# Nanobody design against a bacterial plasmid stabilization system protein

Target, a bacterial plasmid stabilization system protein: MKYSFHPEAEIEFIEAIEYYEERESGLGYDFAIEVYSAIERMIAFPKAWPIIEEDIRRSLVRRFPYGILYSAEKEGVCIVAVMHLHREPKYWKHRI

Starting nanobody, numbered sequentially along the chain: EVQLVESGGGLVQPGGSLRLSCAASGRTSRTISYGWFRQAPGKGRELVASIFTGDDMTYYPDSVEGRFTISRDNAKRMVYLQMNSLRAEDTAVYYCAARVLTRRFELLDYWGQGTQVTVSS

Predicted starting complex, target first:
């Protein structure tokens, strides 16, 4: 199973986990489960979600207002952003 | 923290069917997915089916698609692999695996001991 995080996406993931855990014990764990579950589905079905810009696709995180932006690679996915849906739509463009 | 025990392996004729079972115990609520893998003598371990715990979406490689079906019973904490139209090349040790989120927010894989499936006349 092959995937990688862009460094800024990994920071976003960690910060979101911390944010939710601070709001309620265990909520950050629930968030991480939903993010990793989405990633596992992306690895299994890398082209199941439509391209939103250039070669970047977006899958929504269940229960949480986040999307995961990724590119489909030959043997895996690269996670470009763990994006809160209310952020500036293209703030991540410099990462590609 | 997750234990997996496979059963149901055995000898079966070509064209036959076999159902493997995997009993999961421990802290299974953190499991992202379950999978069945197989390893034939002298070959690497390969994925033959996976199921995602959130929505029960399934995945199969081309070599088994249409012949194998993964399913689970969450109440009984069981994962199954139904294998139909078996061929000699399906002969392998079959392993149940679980991909689990740790308390450190990292993924860890747990494996069963495996069950032998032999397809021979």
């Amino acid at each position: 199973m092959k995937y990688s995080f862009h460094p800024e996406a990994e920071i976003e993931f960690i910060e979101a986990i911390e944010y939710y855990e601070e709001r309620e014990s265990g909520l950050g764990y629930d968030f991480a489960i939903e993010v990793y579950s989405a990633i596992e589905r992306m690895i299994a079905f890398p082209k199941a979600w439509p391209i939103i810009e250039e070669d970047i696709r977006r899958s929504l995180v269940r229960r949480f207002p986040y999307g995961i932006l990724y590119s489909a690679e030959k043997e895996g996915v690269c996670i470009v952003a763990v994006m809160h849906l209310h952020r500036e739509p293209k703030y991540w463009k410099h990462r590609i | 923290e997750v234990q997996l025990v496979e059963s149901g392996g055995g000898l079966v004729q070509p064209g036959g069917s076999l159902r493997l079972s995997c009993a999961a115990s421990g802290r299974t609520s953190r499991t992202i997915s379950y999978g069945w893998f197989r390893q034939a003598p002298g070959k690497g371990r390969e994925l033959v089916a996976s199921i995602f715990t959130g929505d029960d979406m399934t995945y199969y490689p081309d070599s088994v698609e249409g012949r194998f079906t993964i399913s689970r019973d969450n109440a009984k904490r069981m994962v199954y692999l139904q294998m139909n139209s078996l061929r000699a090349e399906d002969t392998a040790v079959y392993y149940c695996a679980a991909r689990v989120l740790t308390r450190r927010f990292e993924l860890l894989d747990y494996w069963g001991q495996g069950t032998q499936v032999t397809v021979s006349s």

All structures and effects here come from computational prediction, and real binding may differ.

## Positions in CDR2 and CDR3

Step 1 swapped G to W at position 54 in the binder's CDR2. The starting design, which was the first baseline, had no reliable pose on the target, so G54 had no known partner. Predicted binding was weaker. The variant did not settle on the target either, leaving no contacts to explain the decline.

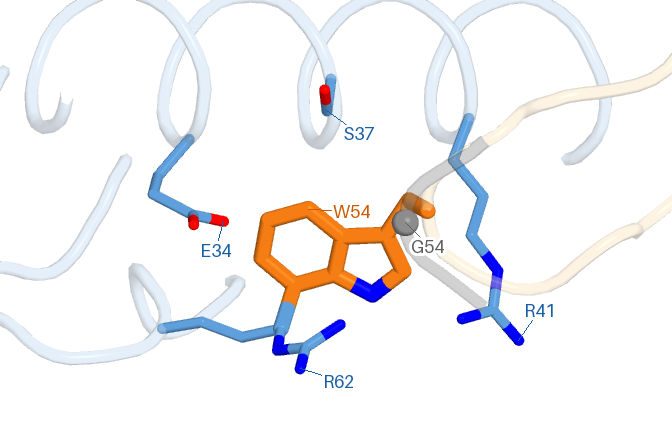
G to W at binder position 54 near target E34, S37, R41 and R62, with the old side chain in gray, the new one in orange and target residues in blue. In every panel, a dashed line is a polar contact in that particular model; the text goes by what most predictions agree on, which may be fewer bonds.

Step 2 changed F to D at position 105 in CDR3, where the old residue likewise had no established contacts. The swap weakened predicted binding, and the pose stayed uncertain. Trading an aromatic ring for a small acid may have removed a useful hydrophobic surface.

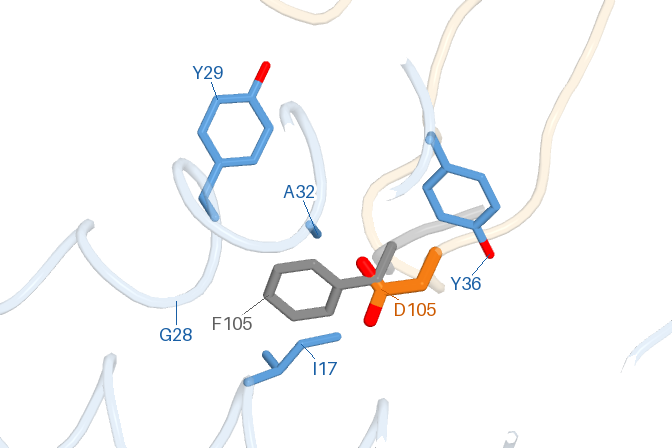
F to D at binder position 105, with target I17, G28, Y29, A32 and Y36.

Step 3 combined Y to H at position 59 in CDR2 with T to L at position 102 in CDR3. Neither old residue had a dependable placement against the target. Predicted binding was about the same, and the baseline was kept. With still no clear pose, the pair revealed little about either position.

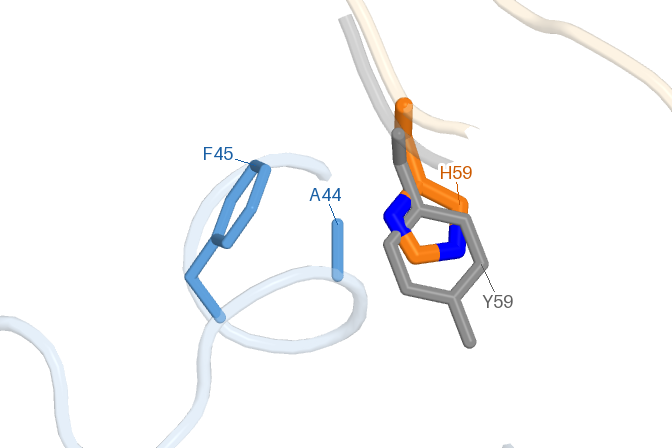
Y to H at binder position 59, with target A44 and F45.

Step 4 swapped L to K at position 101 in CDR3, another residue without assignable contacts. The result was weaker predicted binding. The pose remained unresolved, though a charged lysine is generally a poor substitute for leucine at a site that needs burying.

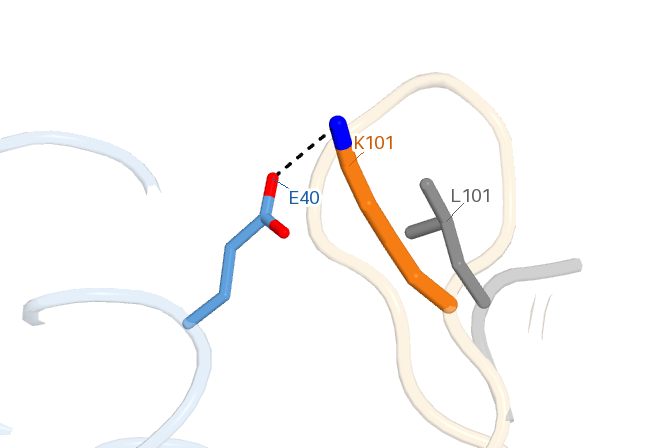
L to K at binder position 101, with target E40 and the old binder laid onto the new pose.

## Loop residues near target Y29, I33 and R41

Step 5 changed R to G at position 30 in CDR1, where the arginine's partners were unknown. Predicted binding became far stronger, and this design became the baseline. The binder now had a well-defined pose, in which G30 only grazed target Y29 and I33. So little contact suggests that the benefit came from removing a long, charged side chain that was in the way, or from the backbone freedom of glycine.

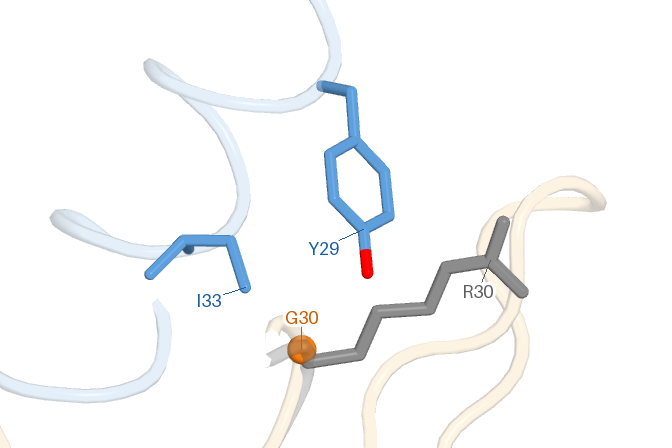
R to G at binder position 30, with target Y29 and I33.

Step 6 swapped T to S at position 53 in CDR2. The threonine had made no consistent contact with the target. Predicted binding was stronger, and the swap was carried forward. The backbone of S53 formed a hydrogen bond to target R41. Because the side chain was not the partner, the gain may have come from a small adjustment of the loop.

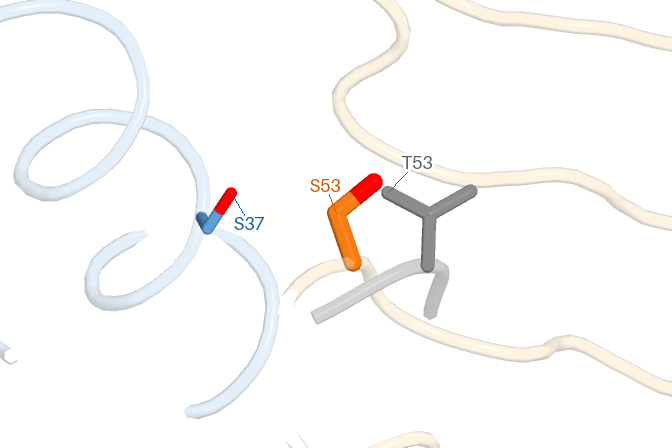
T to S at binder position 53, with target S37.

Step 7 changed T to E at position 102, a CDR3 residue that just brushed target Y29. This gave weaker predicted binding, so the threonine stayed. E102 brushed Y29 in the same way, and the contacts did not account for the loss.

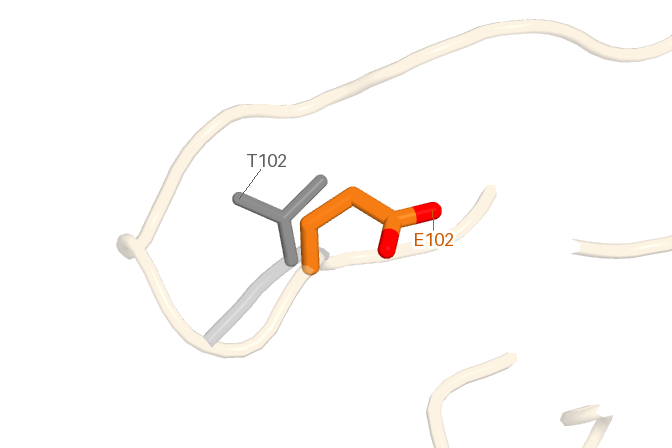
T to E at binder position 102, with no target residue close enough to draw.

Step 8 paired S to I at position 33 in CDR1 with G to W at position 54 in CDR2. S33 had been hydrogen-bonded to target E40, and G54 had only slight contact with target R62. Together the swaps strengthened predicted binding, and both entered the baseline. Binder I33 packed against E40, while W54 lay against target S37, R41 and R62. The hydrogen bond from binder S53 to R41 disappeared.

The added packing probably outweighed the lost hydrogen bonds, since a broad indole ring suits the flat ends and long stems of arginines. Neither swap could be credited alone. Tryptophan at 54 had weakened predicted binding in step 1, so its effect appeared to depend on the rest of the binder.

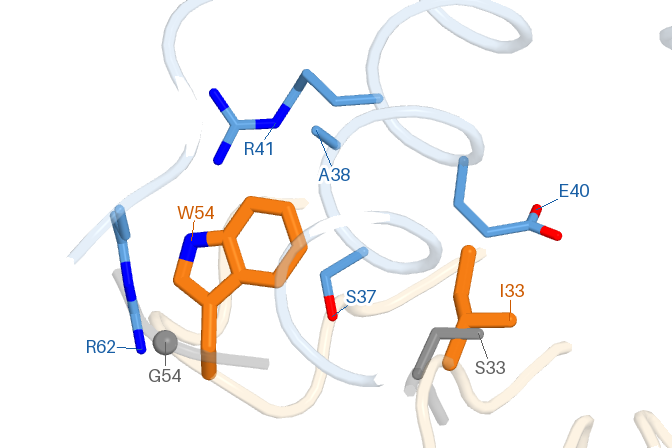
S to I at binder position 33 and G to W at position 54, with target S37, A38, E40, R41 and R62.

## The helical face around target Y36 and E40

Step 9 swapped I to L at position 32 in CDR1. The isoleucine had rested against target I33, Y36, S37 and E40. Predicted binding hardly moved, and the baseline stood. L32 kept the contacts with Y36 and E40 but not the other two, which suggested that a branched hydrophobic residue of the same size could do the essential job.

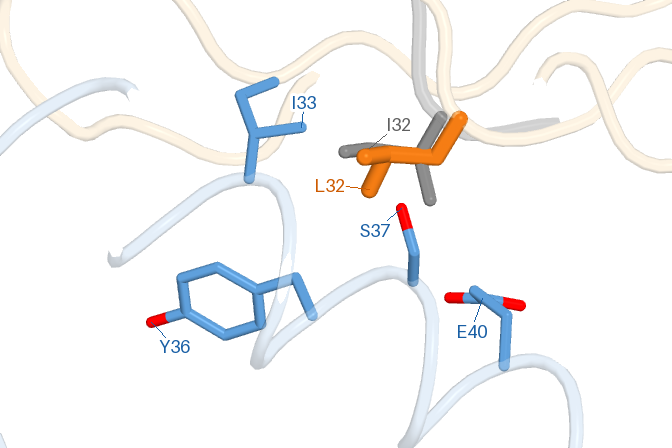
I to L at binder position 32, with target I33, Y36, S37 and E40.

Step 10 combined I to M at position 33 with R to Y at position 103 in CDR3. Binder I33 had packed against target E40, and R103 had lightly touched target Y29. Predicted binding came out weaker. M33 still met E40, and Y103 lay more fully against Y29, so the contacts offered no explanation and the loss could not be pinned on either swap.

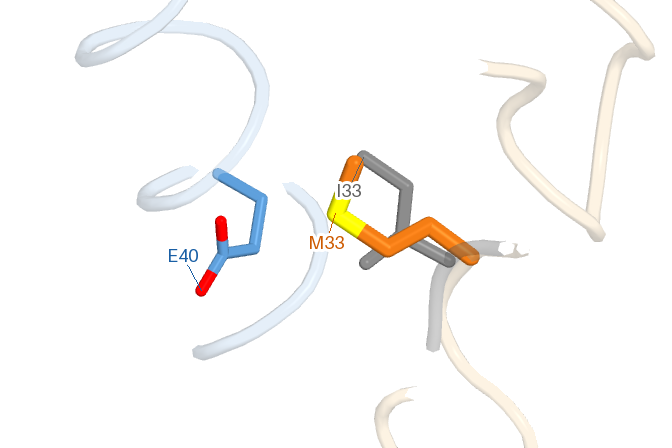
I to M at binder position 33, with target E40.

Step 11 made two swaps, I to M at position 32 and L to A at position 101. I32 had covered target I33, Y36, S37 and E40. L101 had sat against target Y29, A32, I33 and Y36, with a backbone hydrogen bond to Y29. Predicted binding was far weaker, and the binder no longer had a reliable pose. Alanine would leave much of the leucine's space empty, and methionine is more flexible than isoleucine, but their separate effects were unknown.

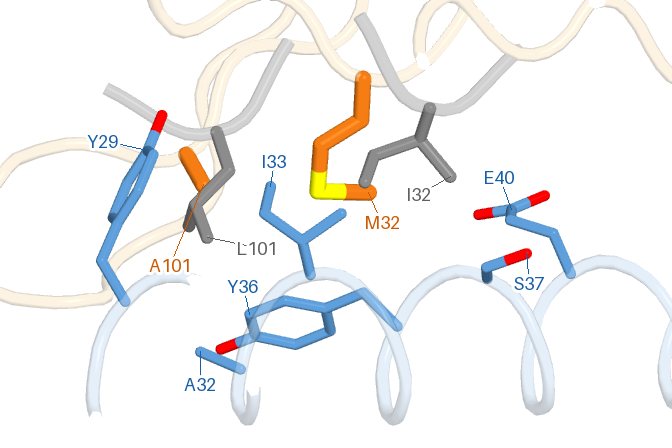
I to M at binder position 32 and L to A at position 101, with target Y29, A32, I33, Y36, S37 and E40.

Step 12 changed only L to I at position 101, the residue nestled among target Y29, A32, I33 and Y36. The model gave far weaker binding, with no settled pose. The two side chains are equal in size and similarly hydrophobic, so shape was the likely cause. Isoleucine branches next to the backbone, which could spoil both the fit and the backbone hydrogen bond to Y29.

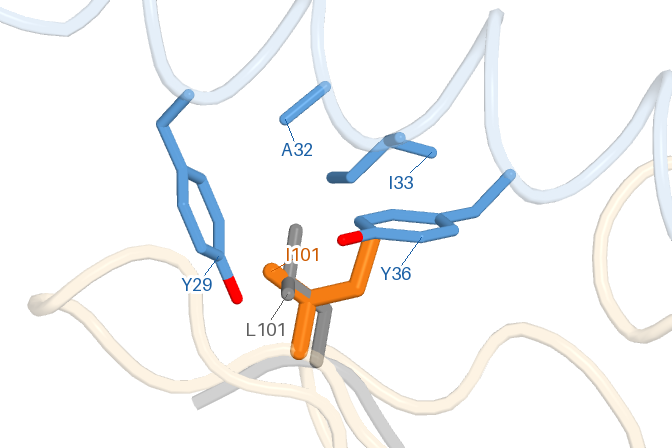
L to I at binder position 101, with target Y29, A32, I33 and Y36.

Step 13 swapped I to W at position 32, in the spot bordered by target I33, Y36, S37 and E40. Predicted binding weakened sharply, and the defined pose was lost. Since leucine had been tolerated here, the likely problem was a ring system too bulky for the space against the helix.

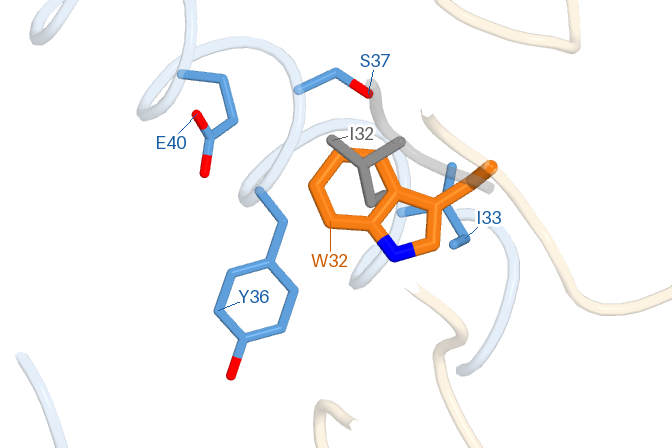
I to W at binder position 32, with target I33, Y36, S37 and E40.

## Across the three loops, from target I17 to F45

Step 14 combined G back to R at position 30 with F to V at position 52 in CDR2. G30 had been in faint contact with target Y29 and I33, while F52 had packed against target E40, R41 and F45. Far weaker predicted binding followed, and the pose became uncertain. Every earlier design with R30 had also lacked a clear pose, so the arginine may have been enough. Losing the aromatic ring at 52 could have contributed, but that swap was not tested alone.

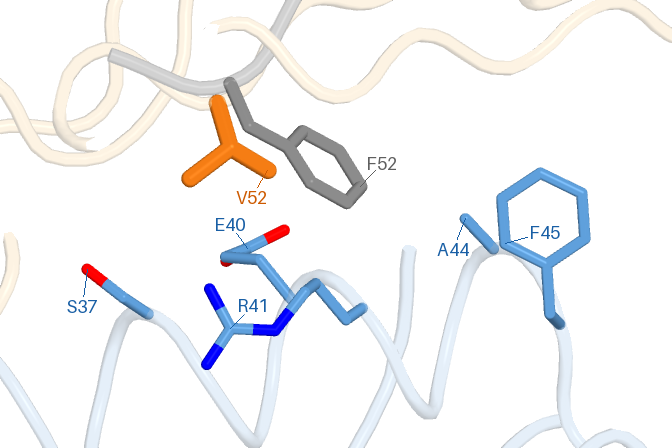
F to V at binder position 52, with target S37, E40, R41, A44 and F45.

Step 15 changed F to V at position 105 and L to W at position 107, both in CDR3. F105 had lain against target I17, G28, Y29 and A32, and L107 against target Y36. The pair made predicted binding much weaker and left no dependable pose. Valine may have underfilled the phenylalanine's patch, tryptophan may have crowded Y36, or both.

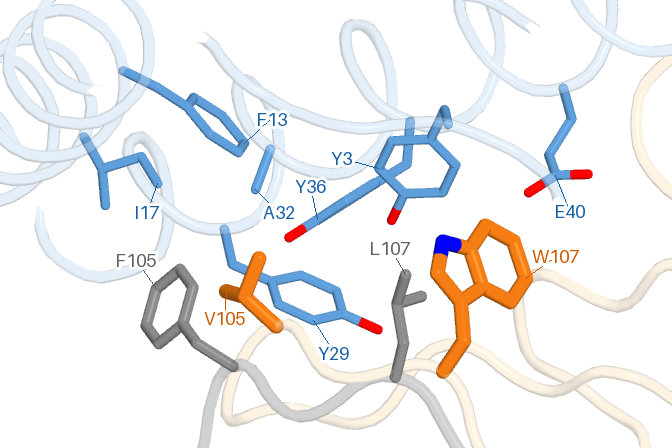
F to V at binder position 105 and L to W at position 107, with target Y3, F13, I17, Y29, A32, Y36 and E40.

Step 16 swapped R to S at position 104, a CDR3 residue with no lasting target contact. Predicted binding was essentially unchanged, and the baseline kept its arginine. S104 made no lasting contact either, consistent with a position that contributed little to the interface.

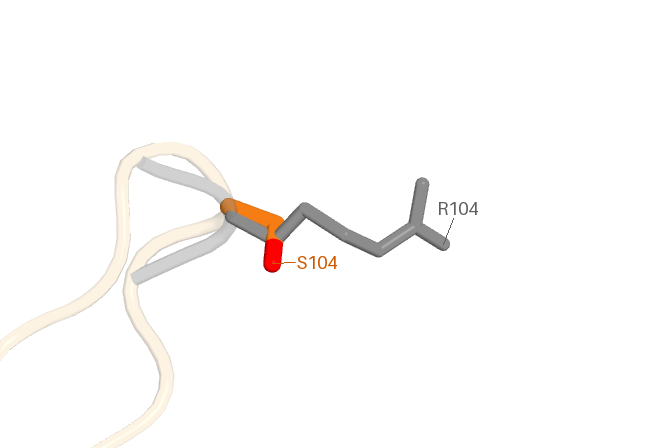
R to S at binder position 104, with no target residue close enough to draw.

Step 17 joined D to N at position 55 in CDR2 with L to I at position 101. D55 had formed a salt bridge with target R41, and L101 had made its contacts with target Y29, A32, I33 and Y36. Predicted binding was much weaker, with the pose again unresolved. The swap at 101 had done this by itself in step 12, so the cost of removing the charge at 55 could not be judged.

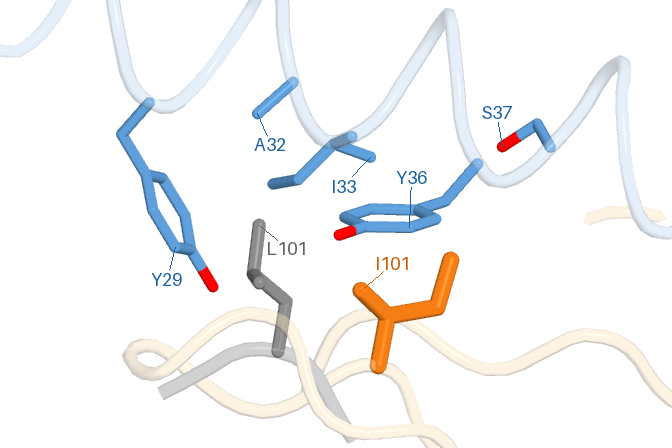
L to I at binder position 101, with target Y29, A32, I33, Y36 and S37.

Step 18 changed S to V at position 53. The serine had been without a steady target contact since step 8. Predicted binding grew stronger, and the valine was kept. V53 had no steady contact either, but the neighboring W54 gained a hydrogen bond to target E34. The effect was probably indirect, with valine helping to orient the loop. Serine had improved on the valine-shaped threonine before W54 was present, so the preference here may depend on its neighbors.

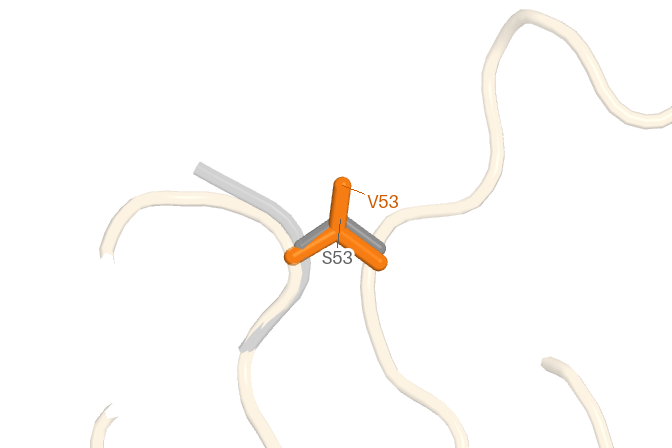
S to V at binder position 53, with no target residue close enough to draw.

## The whole interface

The design from step 18 was the best overall, with a confidently modelled interface and far stronger predicted binding than the start. It carried R to G at position 30, S to I at 33, T to V at 53 and G to W at 54.

Final nanobody: EVQLVESGGGLVQPGGSLRLSCAASGRTSGTIIYGWFRQAPGKGRELVASIFVWDDMTYYPDSVEGRFTISRDNAKRMVYLQMNSLRAEDTAVYYCAARVLTRRFELLDYWGQGTQVTVSS

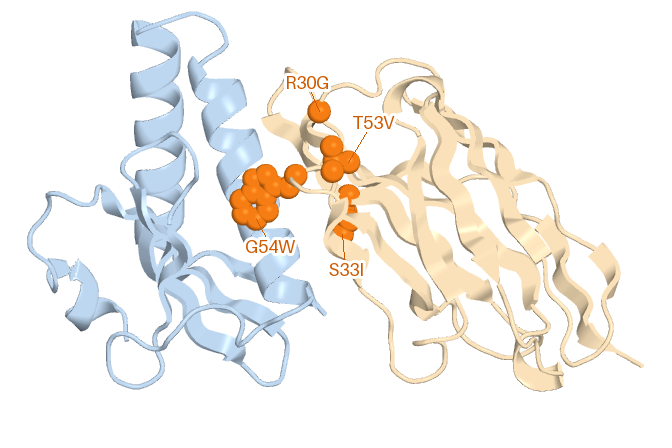
The final complex, with the target in pale blue, the binder in pale orange and the side chains that differ from the start as orange spheres.

The predictions favored closely fitted hydrophobic side chains along the target's helical face from Y29 to E40. Binder position 101 needed leucine in particular, and position 32 accepted isoleucine or leucine. Binder F105 covered the patch around target I17 and A32, L107 met target Y36, and R103 lay against target Y29. Glycine was strongly preferred to arginine at binder position 30.

Around target E40, R41 and F45, the favored design combined packing with complementary charge. Binder I33 and F52 packed against E40, and F52, M57 and Y59 gathered around F45. Binder W54, with V53 beside it, lay against target R41 and R62 and hydrogen-bonded to target E34. Binder D55 and R99 formed salt bridges with R41 and E40, respectively, though neither was tested in isolation.

The predictions argued against arginine at binder position 30, tryptophan at 32, glutamate at 102, aspartate at 105, and lysine or even isoleucine at 101. Shrinking F52 or F105 to valine also looked risky, although those swaps were only seen alongside others.